Researcher: The target is a bacterial YkgJ family cysteine cluster protein: MNTFPCTVCGACCKSINGIKELQNFNKNGICVHLKEDNTCAIYDTRPMICKIDEIYQKYFSQYYKKNDFYNENIKICNELQKKFKLNKKFRIKLIKEI

The starting nanobody, numbered sequentially rather than by an antibody scheme, is: DVQLVESGGGLVQPGGSLRLSCAASGFTSSIKSMGWFRQAPGKEREFIGGINLLTGSTYYAVSVKGRFTISRDNSKNTLYLQMNSLRPEDTAVYYCAASLWPLAVKPEWFDYWGQGTLVTVSS

This is the structural model for those sequences.
């Protein structure tokens, strides 16, 4: 799979407490660039920590195959969605390998 | 505040095994991941492996993969590092670290650190 299958649920942008790279964007745990439709106001100029493919290539490619990294992040997304009690329609299906 | 205390370091012969423990205490409910670093004399801290506490998945640096295993005991807030097939190049001070982020591999992504425990692999 070439891109992360984000469902635009907004949960990660509401969970930025403790992320030092996003400290200047943090208002009570919620990113100030998160729009009401759960999209990012600065999507194309996001910090690297927000860009899953750049993070993979720079920091995680020695630890995971790309689809395994995506699946780990899918599990994190789904757990955050459960904590925020979001509609199940936002859940992301794990990527199967053949 | 979170406090981390490592134990289990010591002298071991090449090919031997050693198990390190990291006891976590304090306000640990915010911790999303934990990991092990090591620092040999004159070198920078090296990330050797971690665990995502949200998913339970472990991940390892290539230099230790297959030889080291991370596990935890949730009832005791304790992280373990089982080290097998030890080599002289594994000699270092080993640090336990904890992060508020569920996937962390760089030192600056970790918010809490132990004081370290020395492992010496030598004849």
């Amino acid at each position: 799979m070439n891109t992360f299958p984000c469902t635009v649920c907004g949960a990660c942008c509401k969970s930025i407490n403790g992320i030092k790279e996003l400290q200047n964007f943090n208002k009570n745990g919620i990113c100030v660039h998160l729009k009401e439709d759960n999209t990012c106001a600065i999507y194309d100029t996001r910090p690297m920590i927000c860009k899953i493919d750049e993070i993979y290539q720079k920091y995680f490619s020695q630890y995971y195959k790309k689809n395994d990294f995506y699946n780990e992040n899918i599990k994190i997304c789904n757990e955050l969605q459960k904590k925020f009690k979001l509609n199940k329609k936002f859940r992301i299906k794990l990527i199967k390998e053949i | 505040d979170v406090q981390l205390v490592e134990s289990g370091g010591g002298l071991v012969q090449p090919g031997g095994s050693l198990r390190l423990s990291c006891a976590a205490s304090g306000f640990t409910s915010s911790i999303k991941s934990m990991g092990w670093f090591r620092q040999a004399p004159g070198k920078e801290r090296e990330f050797i492996g971690g665990i995502n506490l949200l998913t339970g998945s472990t991940y390892y640096a290539v230099s230790v993969k297959g030889r080291f295993t991370i596990s935890r005991d949730n009832s005791k807030n304790t992280l373990y590092l089982q080290m097998n097939s030890l080599r002289p190049e594994d000699t270092a001070v080993y640090y336990c670290a904890a992060s508020l982020w569920p996937l962390a591999v760089k030192p600056e992504w970790f918010d809490y650190w132990g004081q370290g425990t020395l492992v010496t692999v030598s004849s």

Modeller: All structures and binding effects here come from computational prediction rather than laboratory measurement.

Researcher: The first mutant is L54V/L103I/K106P/W109Q. In the binder's CDR2, L54 grazes target I76 and E79. In CDR3, L103 rests on target F60, F69 and I76, K106 on target Y59, and W109 on target Y59 and F60 while hydrogen bonding to E21. How does it rate?

Modeller: Strongly beneficial, the predictions say, and it becomes the incumbent. The pose shifts: V54 settles against target I76 and E79, I103 meets target I52, P106 lies on target I55 and Y59, and Q109 skims target E21 and I49. The loops may fit better this way, but no single replacement can take the credit.

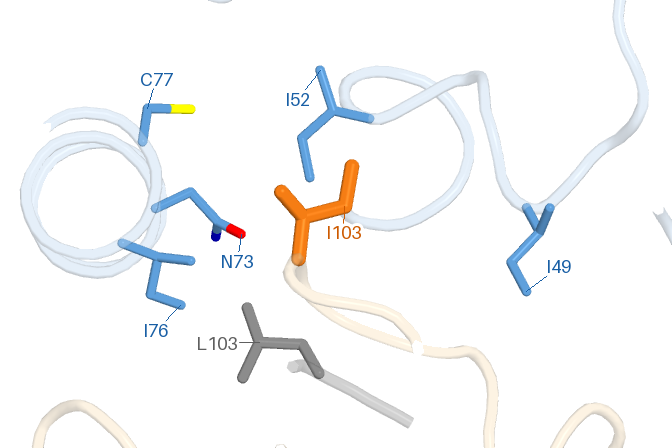
L103I, with the old binder laid onto the new pose, the old side chain gray, the new one orange, and target I49, I52, N73, I76 and C77 blue. The close-ups each come from a single predicted structure, whose polar contacts are dashed; the discussion ignores those that don't recur across predictions.

Researcher: Binder V54 sits against target I76 and E79. Where does V54K stand relative to the incumbent?

Modeller: Behind it in predicted binding, so valine stays. Lysine forms a salt bridge with target E79 but leaves I76, and binder V105 loses target I49. The charge pair probably fails to repay the lost hydrophobic contact.

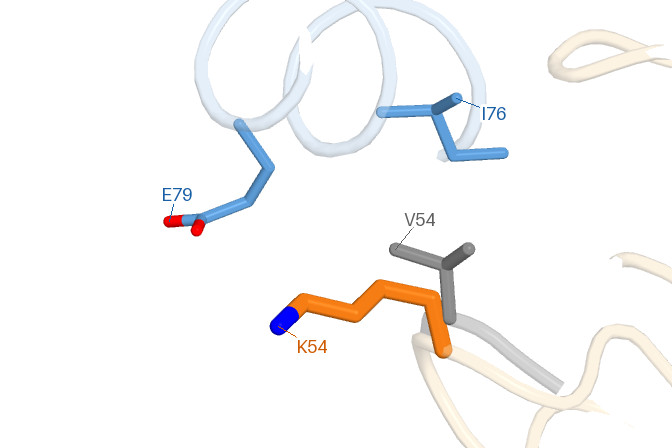
V54K beside target I76 and E79.

Researcher: Binder N52, in CDR2, leans on target I76. Does N52P retain less affinity than the incumbent, or more?

Modeller: It is predicted to hold more, and is carried forward. Proline only brushes target E72 and I76, while binder S57 switches its hydrogen bond from target Y64 to E72. Other contacts are lost, so the gain has no clear explanation there; proline may steady the loop.

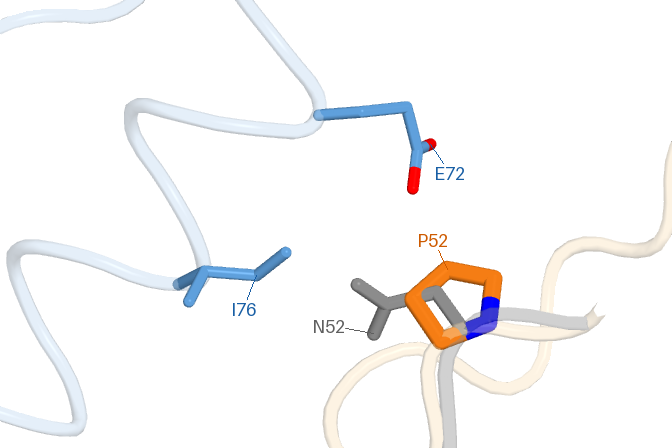
N52P beside target E72 and I76.

Researcher: Binder P102, in CDR3, nestles against target C12, S15 and L80. How would you rate P102Y?

Modeller: Very harmful to modelled binding, so proline stays. Tyrosine keeps target S15 and L80 and hydrogen bonds to K83, but loses C12. The site may need proline's compact shape or its restraint on the backbone.

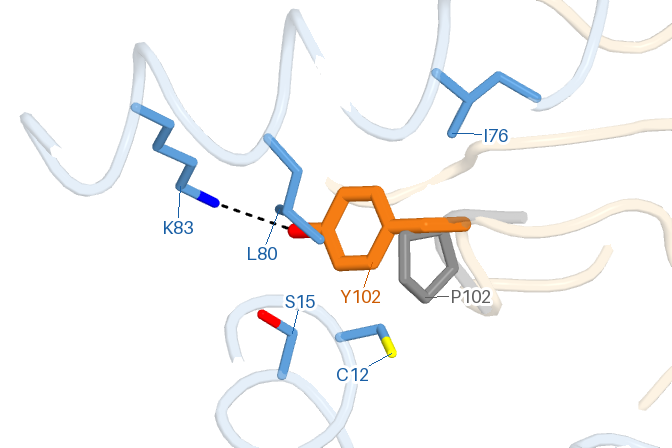
P102Y among target C12, S15, I76, L80 and K83.

Researcher: Consider T55F/L100F/W101V/P102S. Binder T55 hydrogen bonds to target E72 and touches K75, and L100 skims target N17, G18 and I19. W101 lies among target C12, I16, I19, L22 and I49, bonding to the I49 backbone, and P102 meets target C12, S15 and L80. Where does this mutant stand?

Modeller: Far behind the incumbent in the predictions, with no reliable placement from which to read contacts. Removing the tryptophan's broad surface and the threonine's hydroxyl could both matter, but the replacements cannot be judged separately.

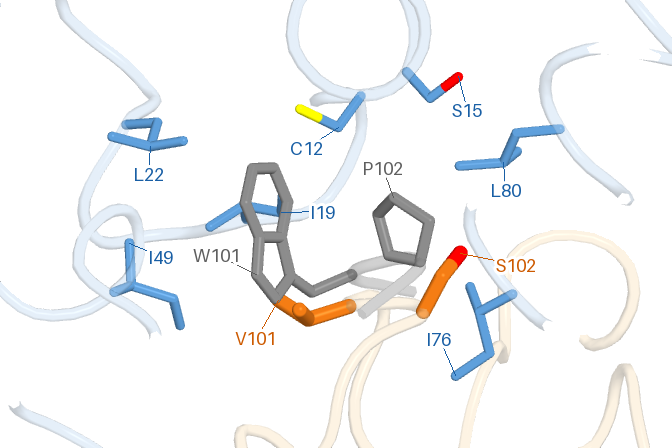
W101V/P102S with target C12, S15, I19, L22, I49, I76 and L80.

Researcher: Binder K32, in CDR1, sits near the similarly charged target K83, and S57 bonds to target E72. Binder Y59 contacts target F60, Y63 and Y64, and P106 contacts target I49, I55 and Y59. How much affinity does K32Y/S57Y/Y59M/P106L retain?

Modeller: Far less than the incumbent, by prediction, and its docking is too uncertain to interpret. Any relief of charge repulsion may be outweighed by disturbing the fit against the target's aromatic residues.

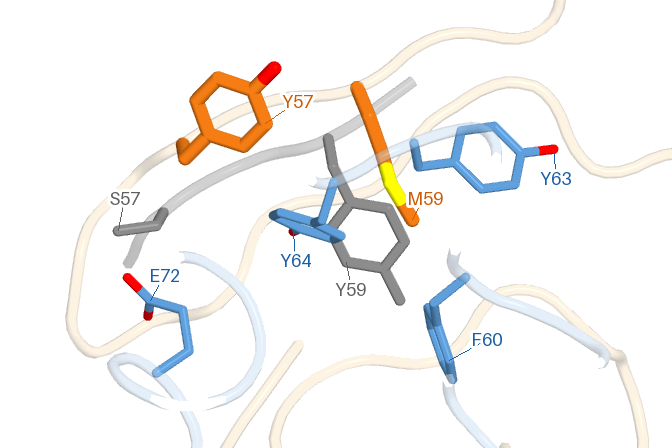
Y59M/S57Y with target F60, Y63, Y64 and E72.

Researcher: Binder L100, in CDR3, lightly touches the target loop at N17, G18 and I19. Rate L100I.

Modeller: Very harmful, as computed, so leucine stays. Isoleucine presses on target G18 and I19, but binder D111 loses its contact and backbone hydrogen bond with target K20. Branching next to the backbone may distort CDR3, even with hydrophobicity preserved.

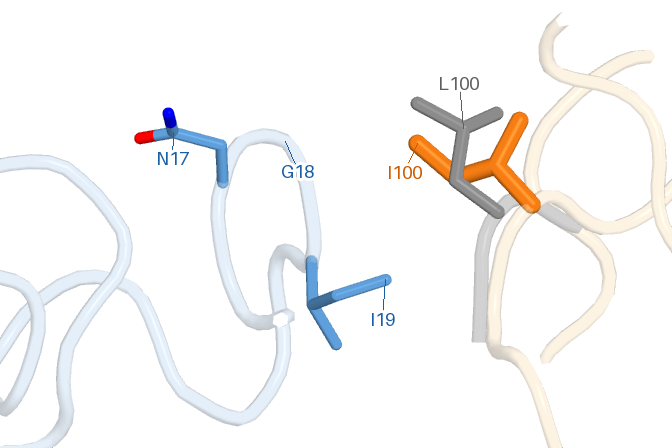
L100I beside target N17, G18 and I19.

Researcher: Binder A104, in CDR3, touches target F60 and F69, and its backbone hydrogen bonds to target N73. Where does A104M stand?

Modeller: Ahead in predicted binding, making it the new incumbent. Methionine keeps those interactions and extends against target Y64, N73 and I76. Binder I103 gains target I76, though W101 loses target C12 and I16. The long, flexible side chain probably fills hydrophobic space that alanine leaves empty.

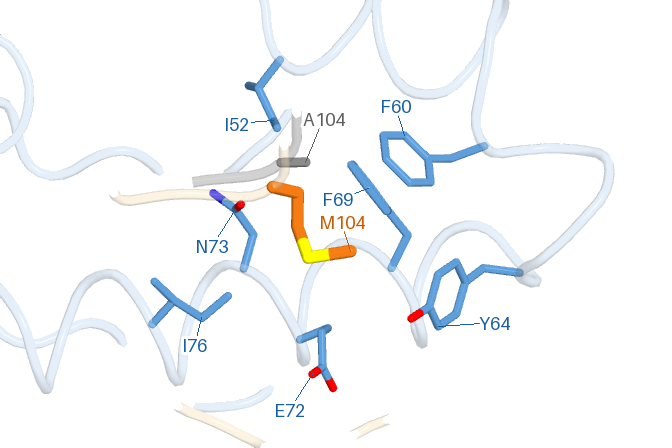
A104M among target I52, F60, Y64, F69, E72, N73 and I76.

Researcher: Take P52N/L100R/P102Y/Q109E. Binder P52 grazes target E72 and I76, L100 skims the target loop around G18, and P102 meets target C12, S15 and L80. Q109 bonds to target E21 and touches I49. Does this mutant hold less affinity, or more?

Modeller: Much less is predicted, so it is dropped. N52 hydrogen bonds to target E72, R100 only brushes target N17 and I19, and Y102 meets target C12 and C77. E109 puts a negative charge beside target E21. That repulsion may contribute, as may P102Y, which is unfavorable alone.

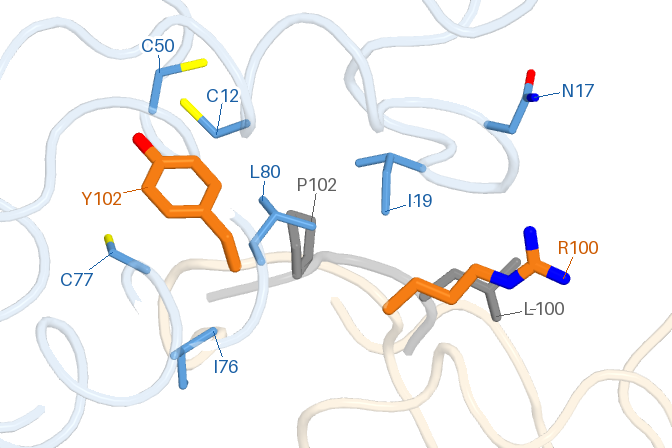
P102Y/L100R with target C12, N17, I19, C50, I76, C77 and L80.

Researcher: Binder Y59, in CDR2, lies against target F60, Y63 and Y64. How does Y59A rate?

Modeller: Very harmful to expected binding, so tyrosine stays. Alanine reaches only target Y64, and binder I103 and M104 both lose target I76. The ring seems to span this aromatic patch and help seat CDR3.

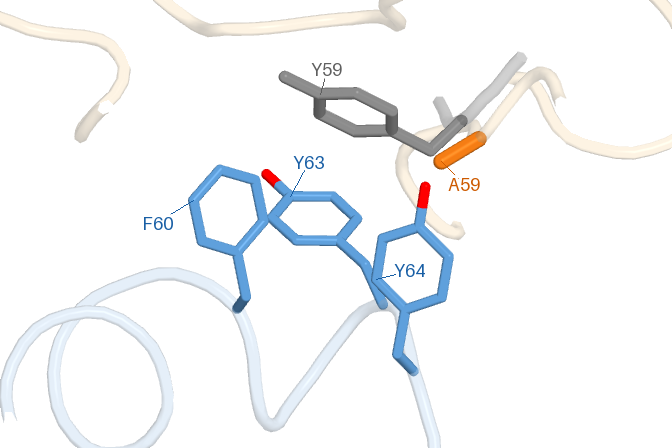
Binder Y59A beside target F60, Y63 and Y64.

Researcher: Binder V105, in CDR3, scarcely reaches target F60. Where does V105Y place?

Modeller: Behind the incumbent, as modelled. Tyrosine hydrogen bonds to target E21 and contacts I49 and I55, but binder P107 loses its contact with target Y59, and binder E108 its hydrogen bond to that residue. Accommodating the ring probably displaces the neighboring stretch of loop.

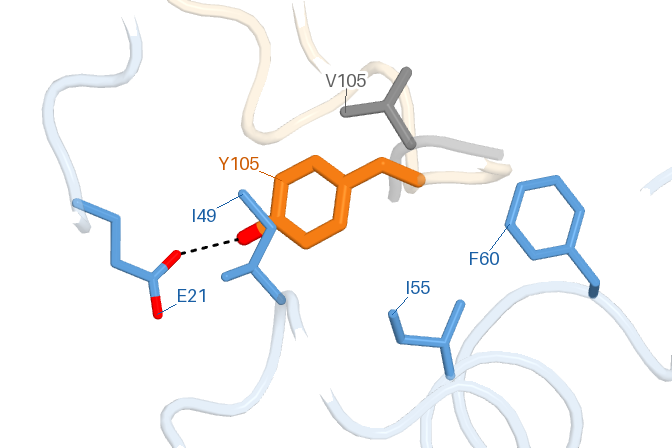
V105Y among target E21, I49, I55 and F60.

Researcher: Binder P107, in CDR3, rests on target Y59. How does the affinity of P107W compare?

Modeller: It is computed to retain less, so proline stays. Tryptophan touches both target Y59 and Y63, while binder I103 trades target I76 for I52. The added surface may not make up for losing proline's hold on the loop's shape.

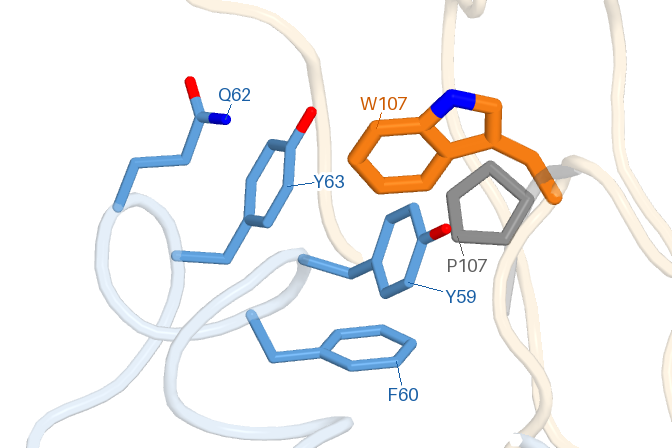
P107W beside target Y59, F60, Q62 and Y63.

Researcher: Rate P52N/P102Y/I103F/Q109T. Binder P52 brushes target E72 and I76, P102 contacts target C12, S15 and L80, I103 touches target I76, and Q109 engages target E21 and I49.

Modeller: Very harmful in the predictions, and the incumbent stands. N52 bonds to target E72, Y102 meets target I76 and L80, and F103 reaches target F4, I52 and N73. T109 keeps target I49 without the E21 bond. Adjacent rings may crowd CDR3, though the blame cannot be apportioned.

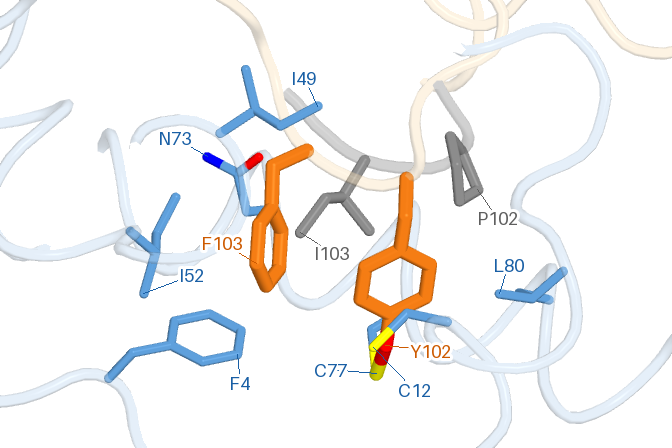
P102Y/I103F with target F4, C12, I49, I52, N73, C77 and L80.

Researcher: Binder L100 has glancing contact with target S15, N17, G18 and I19. Where does L100Y stand?

Modeller: About level in predicted binding, so leucine is kept. Tyrosine lies against target G18. Like leucine, and unlike isoleucine, it is unbranched at its first side-chain carbon, which suggests that shape near the backbone matters more here than size.

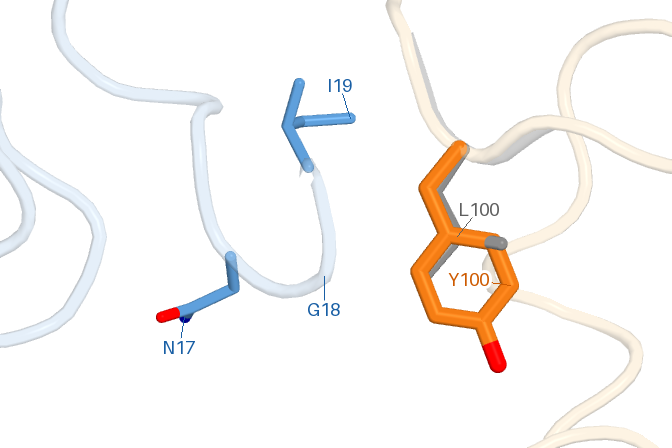
L100Y beside target N17, G18 and I19.

Researcher: Binder Y59 covers target F60, Y63 and Y64, L100 skims the target loop around G18, V105 grazes target F60, and P106 sits on target I55 and Y59. Does Y59M/L100I/V105Q/P106Y hold more affinity, or less?

Modeller: Far less, by prediction, and it is discarded. No dependable bound arrangement emerges. L100I is unfavorable alone, and losing the binder's Y59 ring or P106 may add to the cost.

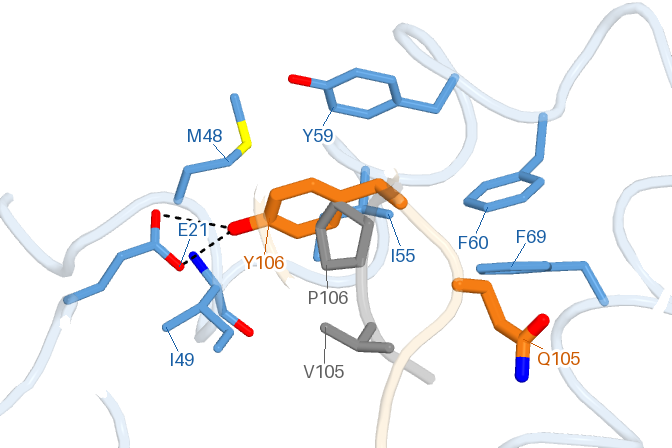
P106Y/V105Q with target E21, M48, I49, I55, Y59, F60 and F69.

Researcher: Binder E108, in CDR3, touches target Y59 and hydrogen bonds to it. How does E108F rate?

Modeller: Most likely neutral for modelled binding, so glutamate stays. Phenylalanine finds no lasting contact, and binder Q109 lets go of target E21 and I49. Those interactions appear dispensable here, although the contacts do not show why.

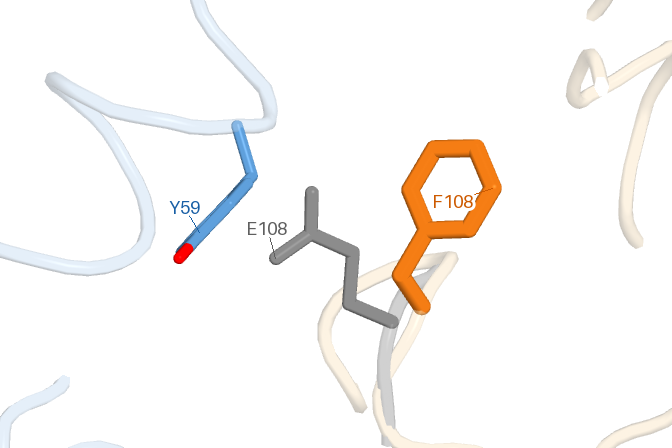
E108F beside target Y59.

Researcher: Which design is best overall?

Modeller: The one carrying N52P/L54V/L103I/A104M/K106P/W109Q. It is predicted to bind far better than the start, with a confidently modelled interface.

Its sequence is: DVQLVESGGGLVQPGGSLRLSCAASGFTSSIKSMGWFRQAPGKEREFIGGIPLVTGSTYYAVSVKGRFTISRDNSKNTLYLQMNSLRPEDTAVYYCAASLWPIMVPPEQFDYWGQGTLVTVSS

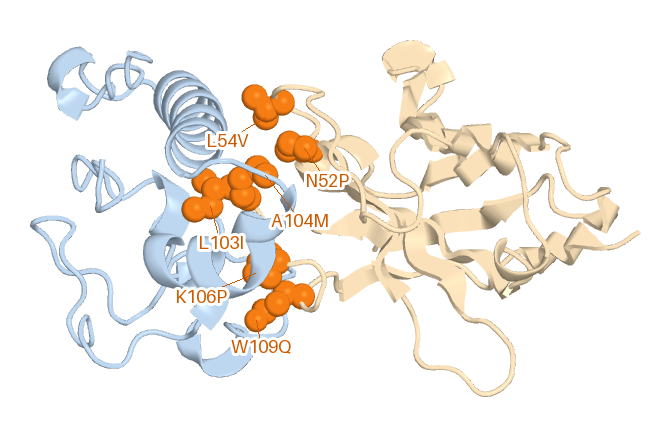
The whole final complex, with the target pale blue, the binder pale orange, and side chains that differ from the start as orange spheres.

Researcher: What does this target want from a binder?

Modeller: The predictions favor hydrophobic coverage of its helices and adjoining loops. That means an aromatic ring at binder position 59 against target F60, Y63 and Y64, and a flexible nonpolar side chain at binder 104 reaching target F60, F69 and I76. Valine at binder 54 suits target I76. Binder W101 covers target I19, L22 and I49, and binder T55 hydrogen bonds to target E72, though neither is tested alone.

They also favor proline at binder 52, 102 and 107, probably for loop shape, while I103, P106 and Q109 are supported only as part of a group. Binder 108 tolerates phenylalanine, and 100 tolerates tyrosine but not isoleucine. The predictions argue against lysine at binder 54, truncation at 59, and large rings at 102, 105 or 107, even when the replacement brings a new salt bridge or hydrogen bond.